The target is a PIN domain nuclease from a toxin-antitoxin system of Cytophagales.

Target sequence: MTYLLDTHTLIWALTDFEKLPINVQQILENKSNAIVVSALSFWEMSIKRSIQKLDLNGADPEDFVLAALKSDFNILPLSYELCSSFHKLSATHHKDPFDRMLIWQALRQKCSLITIDKNIRKYTSEGLQVVW

Starting antibody Fv (heavy chain H: and light chain L:, each numbered sequentially): VH: EVQLVESGGGLVQPGGSLRLSCAASGFELKPRSMNWVRQAPGKGLEWVGQINSNLVQITTHYAESVKGRFTISRDDSKNSLYLQMNSLKTEDTAVYYCARPNTKQKSFEYWGQGTTVTVSS VL: DIVMTQTPLSLSVTPGQPASISCKSSQSLLESDGYTYLNWVLQKPGQSPQRLIYELSKRSSGVPDRFSGSGSGTDFTLKISRVEAEDVGVYYCMQAVKGITFGQGTKLEIK

This is the structural model for those sequences.
């Protein structure tokens, strides 16, 4: 199974693993699962750090890239095809552009999205699989 | 099932060094915080130190009695936690336990069986 | 550091009788989330420590219901309604709210 982490889940997986639900911990520990992270999540971290809306406790977003790679997570780029096709995500259950782009990437790349966010769960009507 | 097995204890002279190991099974050690706790003969439990769960910025913390002499580390490939003990003193004589906390519950959920360190001339 | 103080340090009990162990913390263990993070740990003779009670009153898996924890933000009690032979050991209160500290331990023996 292939699982895409949202930004919050990525941060906890690398810094506070024990805060994750037990089923999510088991998914991340199962070596037969493919764990993927979007380049979007690192961009979100960079933006939110630069506007002082995210405290990474002295770490840089680049440190999270290194930790993700050392944890055998696969980092997915944001291709121009993915970005330009985003307008085809017709549902507008909420407005967060980072969330909506993650949802689109999960749909296009057929990943299950690991997220606590109840607004993202509304996109199951679009075929999104959500875990928490 | 979760298991923690300590090893590497033994007899050592004051001023010597010893490395303790804690082998974990039933879970992945790497993403979790871990603790060392010791118990001198006939005495109570004393916290020794902790390695945090933060893979981005790994930090360790120690009791004042061992700060500067003891170092906690882990080896992901062996799923093992280590305690490097240097400049040992007779008061370091104890059974040493590794313990896995439950950070949401602020408790020590799992304990190992212990390994004995004796520091004596 | 939060100092944890237990009384008594030793307790001798006739089988079938109740037992009570006190623990006081130098600072409140009640957090803003409404939980009180007081733990009890049992070390039976010749064994490693085991978690007994967490979050003030919650029993760990496999702990009989004759064990109960209660208290306030700084004053805590472990009660055993009817002591059995397998309850022999040393009982420690413990906190991990700020640093990690243990009480001195209370040795429970059978008369």
């Amino acid at each position: 199974m292939t699982y895409l982490l949202d930004t919050h889940t990525l941060i906890w997986a690398l810094t506070d693993f024990e805060k994750l639900p037990i089923n999510v911990q088991q998914i991340l520990e199962n070596k037969s699962n493919a764990i993927v992270v979007s380049a979007l999540s690192f961009w979100e971290m960079s933006i939110k750090r630069s506007i002082q809306k995210l405290d990474l406790n002295g770490a840089d977003p680049e440190d999270f890239v290194l930790a993700a790679l050392k944890s055998d997570f696969n980092i997915l780029p944001l291709s121009y095809e993915l970005c330009s096709s985003f307008h085809k995500l017709s549902a507008t259950h909420h407005k967060d552009p980072f969330d909506r782009m993650l949802i689109w990437q999960a749909l296009r790349q057929k990943c299950s999205l690991i997220t606590i966010d109840k607004n993202i769960r509304k996109y199951t009507s679009e075929g999104l699989q959500v875990v928490w | 099932e979760v298991q923690l097995v300590e090893s590497g204890g033994g007899l050592v002279q004051p001023g010597g060094s010893l490395r303790l190991s804690c082998a974990a099974s039933g879970f992945e050690l790497k993403p979790r915080s871990m603790n060392w706790v010791r118990q001198a003969p006939g005495k109570g439990l004393e916290w020794v130190g902790q390695i945090n769960s933060n893979l981005v910025q790994i930090t360790t913390h120690y009791a004042e009695s061992v700060k500067g002499r003891f170092t906690i580390s882990r080896d992901d490939s062996k799923n093992s936690l280590y305690l490097q003990m240097n400049s040992l003193k007779t008061e370091d004589t104890a059974v040493y336990y590794c313990a896995r906390p439950n950070t949401k519950q602020k408790s020590f959920e799992y304990w190992g069986q212990g390994t004995t360190v004796t520091v004596s001339s | 550091d939060i100092v944890m103080t237990q009384t008594p340090l030793s307790l001798s009990v006739t089988p079938g009788q109740p037992a009570s162990i006190s623990c006081k913390s130098s600072q409140s263990l009640l957090e803003s989330d409404g939980y009180t993070y007081l733990n009890w740990v049992l070390q039976k003779p010749g064994q490693s420590p085991q978690r007994l009670i967490y979050e003030l009153s919650k029993r760990s898996s496999g702990v009989p219901d004759r064990f109960s924890g209660s208290g306030s933000g700084t004053d805590f009690t472990l009660k055993i309604s009817r002591v059995e032979a397998e309850d022999v050991g040393v009982y420690y209160c413990m906190q991990a709210v700020k640093g990690i500290t243990f009480g001195q331990g209370t040795k429970l023996e059978i008369k």

None of these binders has been made or assayed, so every structure and effect on binding is a prediction.

## Trial 1: position H:31

What does phenylalanine in place of H:Pro31 do in CDR-H1 of the starting design?

Result: It is expected to enhance affinity greatly. Proline touches only target Phe17, whereas phenylalanine also reaches Glu29 and Phe73, probably filling an aromatic patch more fully. Other contacts shift, with H:Lys30 gaining a salt bridge to target Asp72 and H:Ser33 losing its hydrogen bonds to target Glu18. This variant becomes the reference, the best design so far, on which further replacements are made and judged.

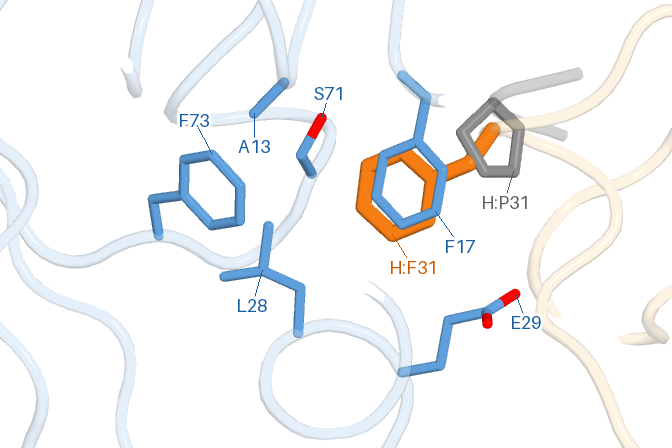
Phenylalanine (orange) in place of H:Pro31 (gray), with target residues including Phe17, Glu29 and Phe73 in blue. In every panel, a dashed line is a polar contact in that particular model; the text goes by what most predictions agree on, which may be fewer bonds.

## Trial 2: position H:102

How does serine in place of H:Asn102 fare in CDR-H3?

Result: This replacement is expected to reduce affinity and is dropped. Asparagine only grazes target Glu18, and serine makes no lasting contact. The cost may be indirect: H:Thr103 loses its hydrogen bonds to Glu18 and H:Lys30 its salt bridge, although H:Ser53 and H:Gln105 pick up contacts with Glu18.

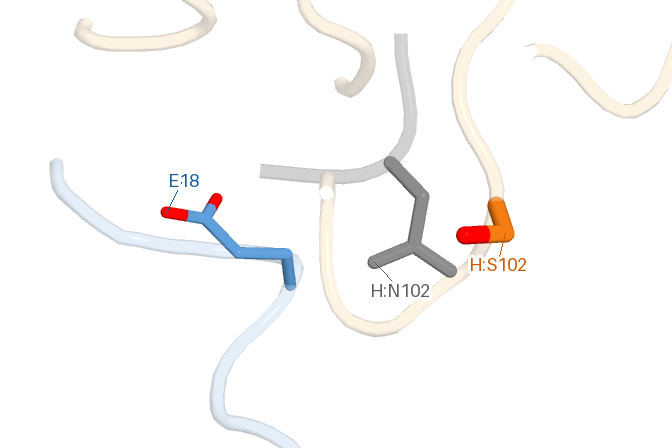
Serine in place of H:Asn102, with target Glu18.

## Trial 3: position H:32

What follows from glutamine in place of H:Arg32 in CDR-H1?

Result: A large reduction in affinity is expected, so arginine stays. It lies against target Phe17, hydrogen-bonds to Gln25 and forms a salt bridge with Glu29. Neutral glutamine cannot supply that charge pairing, a plausible cause, but the variant cannot be placed reliably on the target and its contacts are unknown.

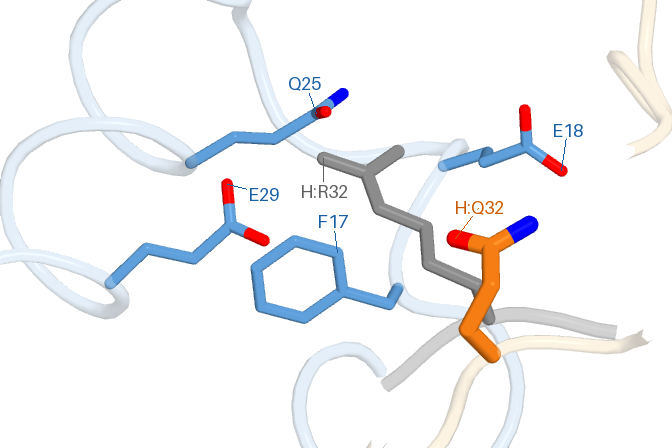
Glutamine in place of H:Arg32, overlaid on the reference's pose, with target Phe17, Glu18, Gln25 and Glu29.

## Trial 4: position H:28

What happens with tyrosine in place of H:Glu28 in CDR-H1?

Result: Affinity is expected to stay about the same. Both residues rest against target Glu29 and hydrogen-bond to it through their backbone. Tyrosine exchanges a salt bridge with target Lys31 for packing against it, apparently an even trade. The reference stands.

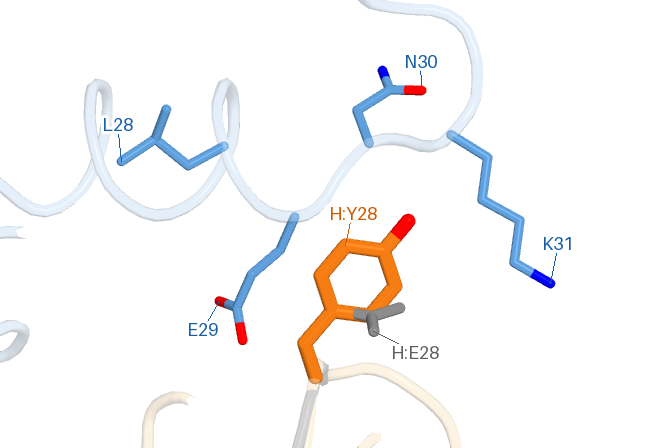
Tyrosine in place of H:Glu28, with target Glu29 and Lys31.

## Trial 5: position H:55

How does CDR-H2 respond to tyrosine in place of H:Leu55?

Result: Tyrosine is expected to reduce affinity. It preserves leucine's packing and backbone-to-backbone hydrogen bond with target Leu14, adds contact with Ala67, Lys70 and Ser71, and hydrogen-bonds to the Lys70 backbone. These gains do not explain the loss, though fitting a larger, more polar group here may carry a cost. Leucine stays.

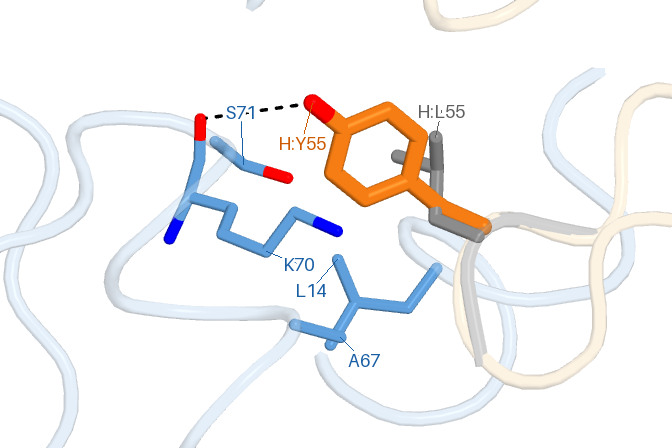
Tyrosine in place of H:Leu55, with target Leu14, Ala67, Lys70 and Ser71.

## Trial 6: position H:28

What about valine in place of H:Glu28?

Result: Valine is expected to enhance affinity and joins the reference. The contacts with target Glu29 persist, while the salt bridge to Lys31 disappears. Nearby, H:Lys30 swaps its salt bridge with target Asp72 for a hydrogen bond to the backbone of target Lys70. Since tyrosine also removes the charge without benefit, valine's compact, branched shape may be what suits this loop.

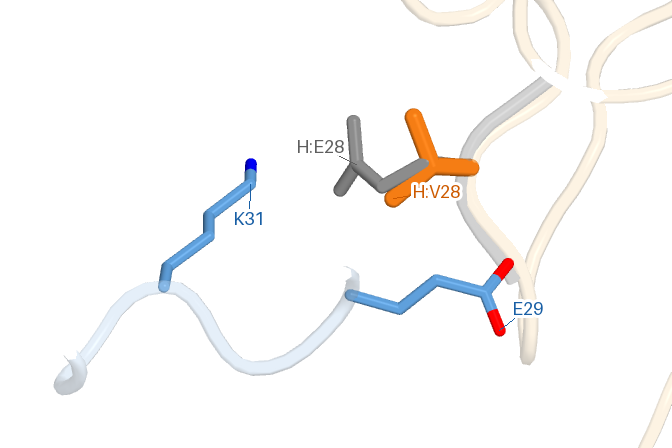
Valine in place of H:Glu28, with target Glu29 and Lys31.

## Trial 7: position H:102

With H:Val28 present, what does serine in place of H:Asn102 do?

Result: Again it is expected to reduce affinity, and asparagine is kept. The faint contact with target Glu18 vanishes, as do the hydrogen bonds from H:Thr103, while H:Ser53 and H:Gln105 engage Glu18 instead. The repetition suggests that asparagine helps position its neighbour.

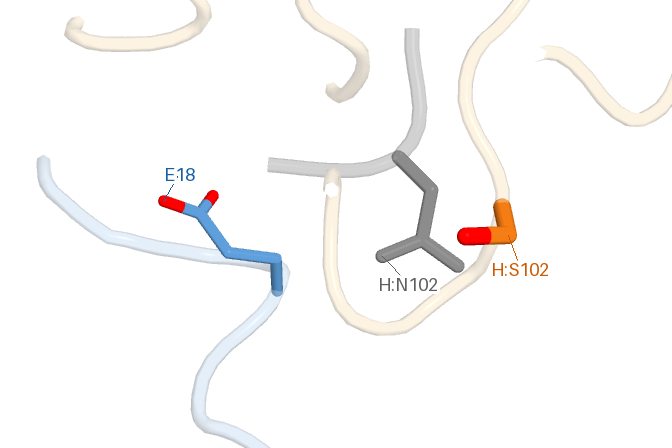
Serine in place of H:Asn102, with target Glu18.

## Trial 8: position H:54

What is the effect of aspartate in place of H:Asn54 in CDR-H2?

Result: Reduced affinity is expected, leaving the reference unchanged. Both side chains sit against target Thr15, so the contacts offer no explanation. The two are similar in shape, and aspartate's negative charge may simply be costly to shield from water.

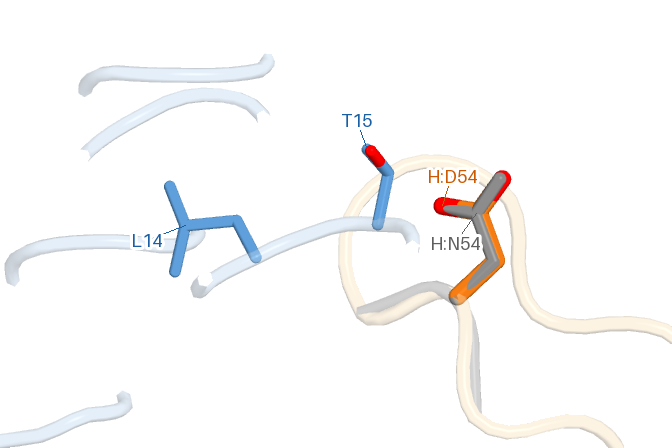
Aspartate in place of H:Asn54, with target Leu14 and Thr15.

## Trial 9: position H:31

How does tryptophan in place of H:Phe31 compare?

Result: The larger ring is expected to reduce affinity. It still meets target Phe17, Glu29 and Phe73 and adds Leu28, but H:Lys30 loses its hydrogen bond to the backbone of target Lys70. The extra bulk may nudge the loop out of position. Phenylalanine remains.

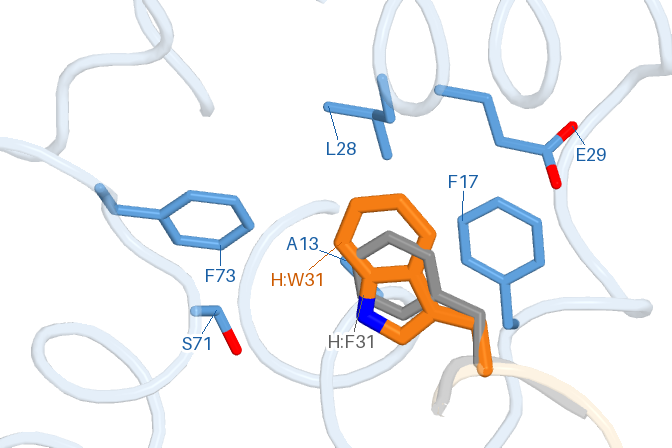
Tryptophan in place of H:Phe31, with target Phe17, Leu28, Glu29 and Phe73.

## Trial 10: position H:101

What comes of leucine in place of H:Pro101 in CDR-H3?

Result: It is expected to enhance affinity and is carried into the reference. Neither residue does more than brush target Glu18, yet with leucine H:Arg32 gains a salt bridge to that glutamate, and H:Asn102 and H:Lys104 settle against it. Removing proline's backbone constraint probably lets the surrounding residues close around Glu18.

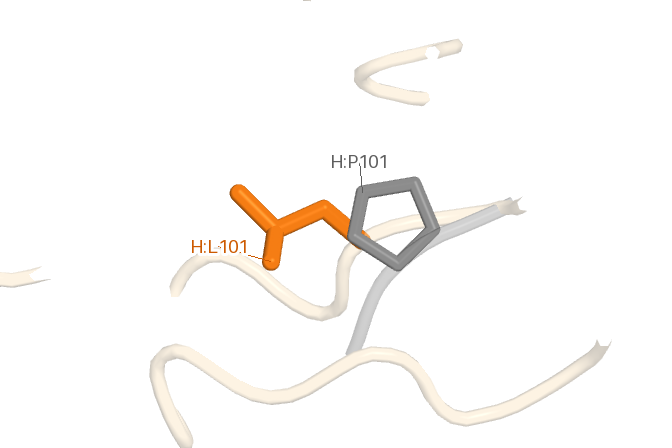
Leucine in place of H:Pro101, with no target residue near enough to draw.

## Trial 11: position H:57

What does serine in place of H:Gln57 do in CDR-H2?

Result: It is expected to leave affinity essentially unchanged. Glutamine touches target Ala59, while the shorter serine has no stable partner, which suggests that this contact contributes little. The reference keeps glutamine.

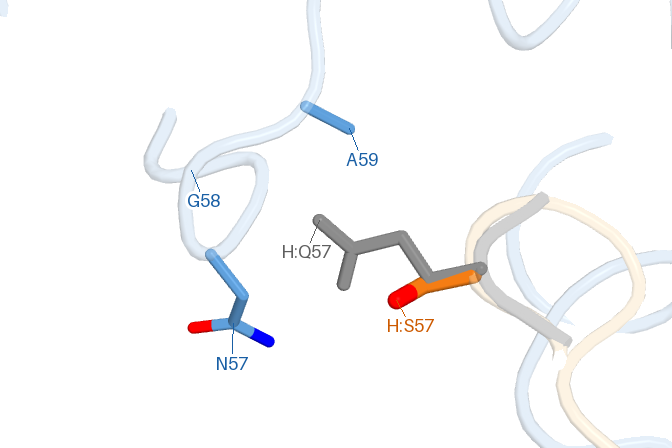
Serine in place of H:Gln57, with target Asn57, Gly58 and Ala59.

## Trial 12: position H:103

How does tyrosine in place of H:Thr103 fare in CDR-H3?

Result: The replacement is expected to reduce affinity and is set aside. Threonine hydrogen-bonds to target Glu18 through its side chain, whereas tyrosine does so through its backbone, and H:Asn102 and H:Lys104 lose their packing there. A hydroxyl held close to the backbone seems to suit this glutamate better than one on a long ring.

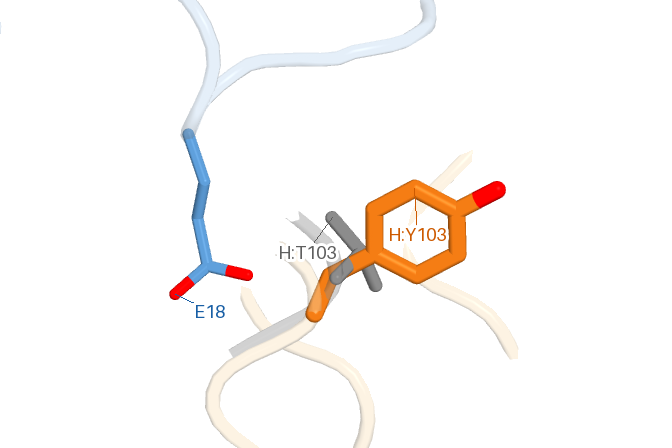
Tyrosine in place of H:Thr103, with target Glu18.

## Trial 13: position H:30

What happens with arginine in place of H:Lys30 in CDR-H1?

Result: No clear change in affinity is expected, and lysine stays. Arginine keeps the packing against target Ser71, moves the hydrogen bond from the backbone of Lys70 to that of Ser71, and adds a salt bridge with Asp72. H:Phe31 also reaches target Ser71. Either long, positive side chain appears to serve.

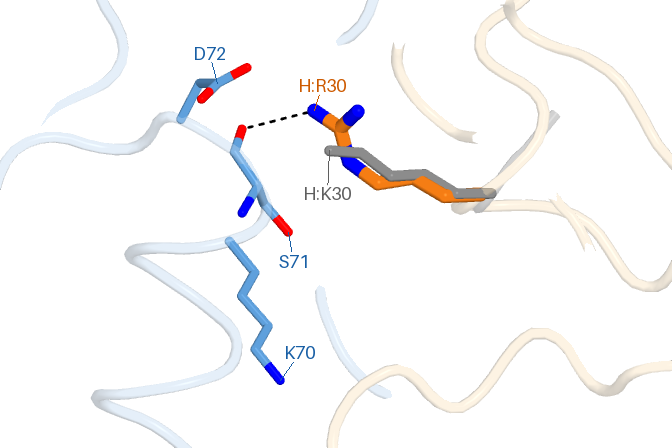
Arginine in place of H:Lys30, with target Lys70, Ser71 and Asp72.

## Trial 14: position H:57

What about leucine in place of H:Gln57?

Result: Affinity is expected to hold roughly steady, so the reference stands. Leucine contacts target Ala59 just as glutamine does. Together with serine, this points to a position tolerant of both size and polarity.

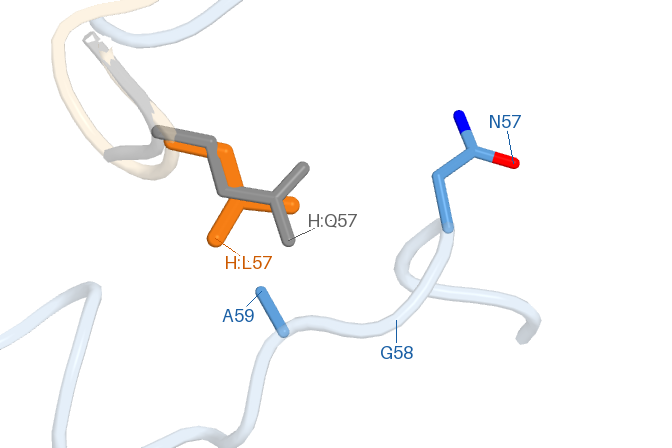
Leucine in place of H:Gln57, with target Asn57, Gly58 and Ala59.

## Trial 15: position H:31

What follows from arginine in place of H:Phe31?

Result: Arginine is expected to reduce affinity and is not kept. In the current reference, phenylalanine lies against target Phe17 and Glu29, and arginine retains only Phe17. It forms no salt bridge with Glu29, and its flexible, charged chain probably covers this patch less well than a ring.

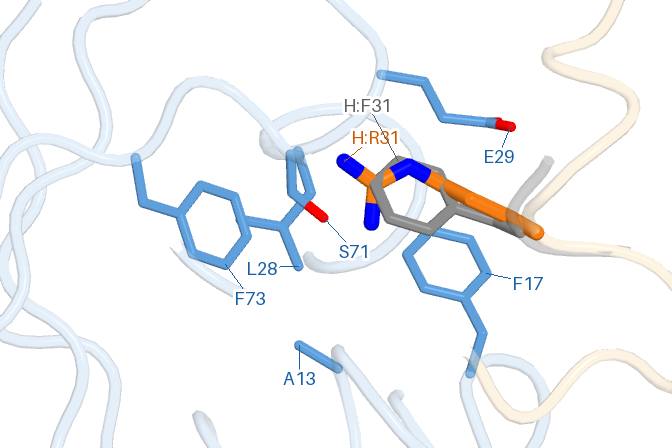
Arginine in place of H:Phe31, with target Phe17, Glu29 and Phe73.

## Trial 16: position H:55

What is the effect of proline in place of H:Leu55?

Result: It is expected to reduce affinity sharply, so leucine remains. Proline still touches target Leu14, but the hydrogen bond between their backbones is gone, most likely because proline has no amide hydrogen to donate. Elsewhere, H:Phe31 trades target Glu29 for Ser71, and H:Asn102 loses its packing against target Glu18.

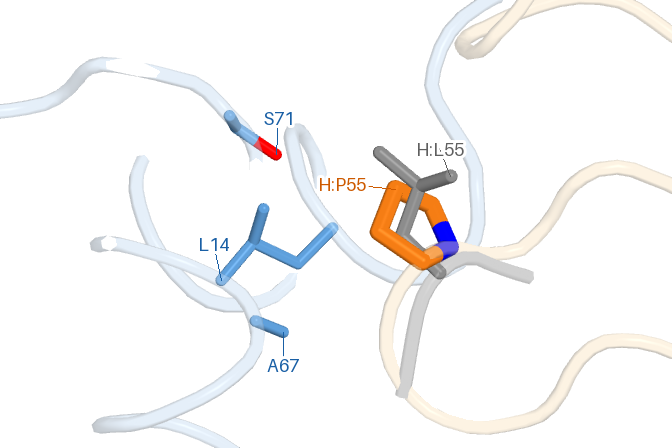
Proline in place of H:Leu55, with target Leu14, Ala67 and Ser71.

## Trial 17: position H:56

How does CDR-H2 respond to tyrosine in place of H:Val56?

Result: Greatly reduced affinity is expected, and valine is retained. Valine nestles against target Thr15, Asp63 and Phe64. Tyrosine keeps these contacts and adds Ala59, but H:Asn54 comes away from target Thr15. The ring may be too large for the site, a cost not offset by new contacts from H:Lys30 to target Asp72 and from H:Phe31 to target Ser71.

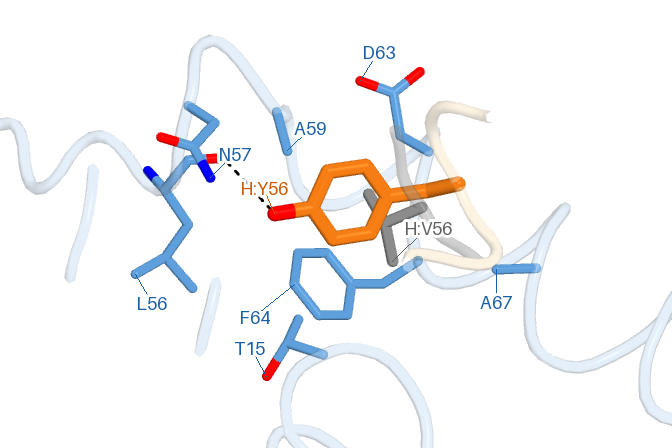
Tyrosine in place of H:Val56, with target Thr15, Ala59, Asp63 and Phe64.

## What does this target want from a binder?

The best design overall carries H:Val28, H:Phe31 and H:Leu101, which together are expected to enhance affinity greatly over the start. Its interface is modelled with confidence.

Final sequence: VH: EVQLVESGGGLVQPGGSLRLSCAASGFVLKFRSMNWVRQAPGKGLEWVGQINSNLVQITTHYAESVKGRFTISRDDSKNSLYLQMNSLKTEDTAVYYCARLNTKQKSFEYWGQGTTVTVSS VL: DIVMTQTPLSLSVTPGQPASISCKSSQSLLESDGYTYLNWVLQKPGQSPQRLIYELSKRSSGVPDRFSGSGSGTDFTLKISRVEAEDVGVYYCMQAVKGITFGQGTKLEIK

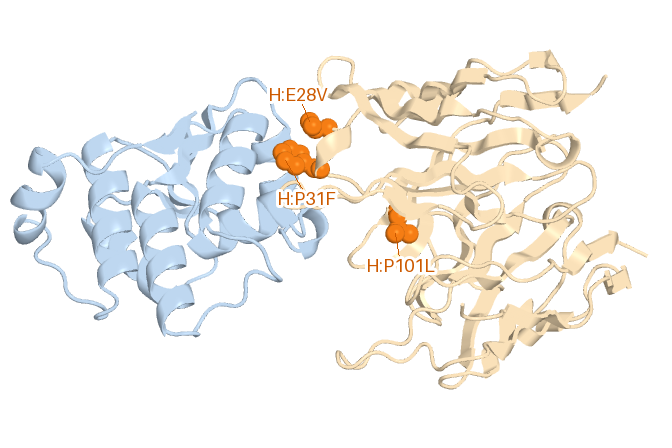
The final complex, with the target pale blue, the binder pale orange and side chains that differ from the start as orange spheres.

The predictions favor an interface carried by the heavy chain. In CDR-H1, they prefer phenylalanine at H:31 against target Phe17 and Glu29, and arginine at H:32 pairing with target Glu18 and Glu29. Compact valine suits H:28, and either lysine or arginine suits H:30.

In CDR-H2, they favor neutral asparagine at H:54, leucine at H:55 with its backbone hydrogen-bonded to target Leu14, and small, nonpolar valine at H:56, while H:57 is permissive. In CDR-H3, H:Leu101, H:Asn102 and H:Thr103 appear to organize the contacts around target Glu18.

The predictions weigh most heavily against losing the arginine at H:32, proline at H:55 and a bulky ring at H:56. They also disfavor tryptophan or arginine at H:31 and tyrosine at H:55 or H:103. Touching more of this target does not by itself raise predicted affinity.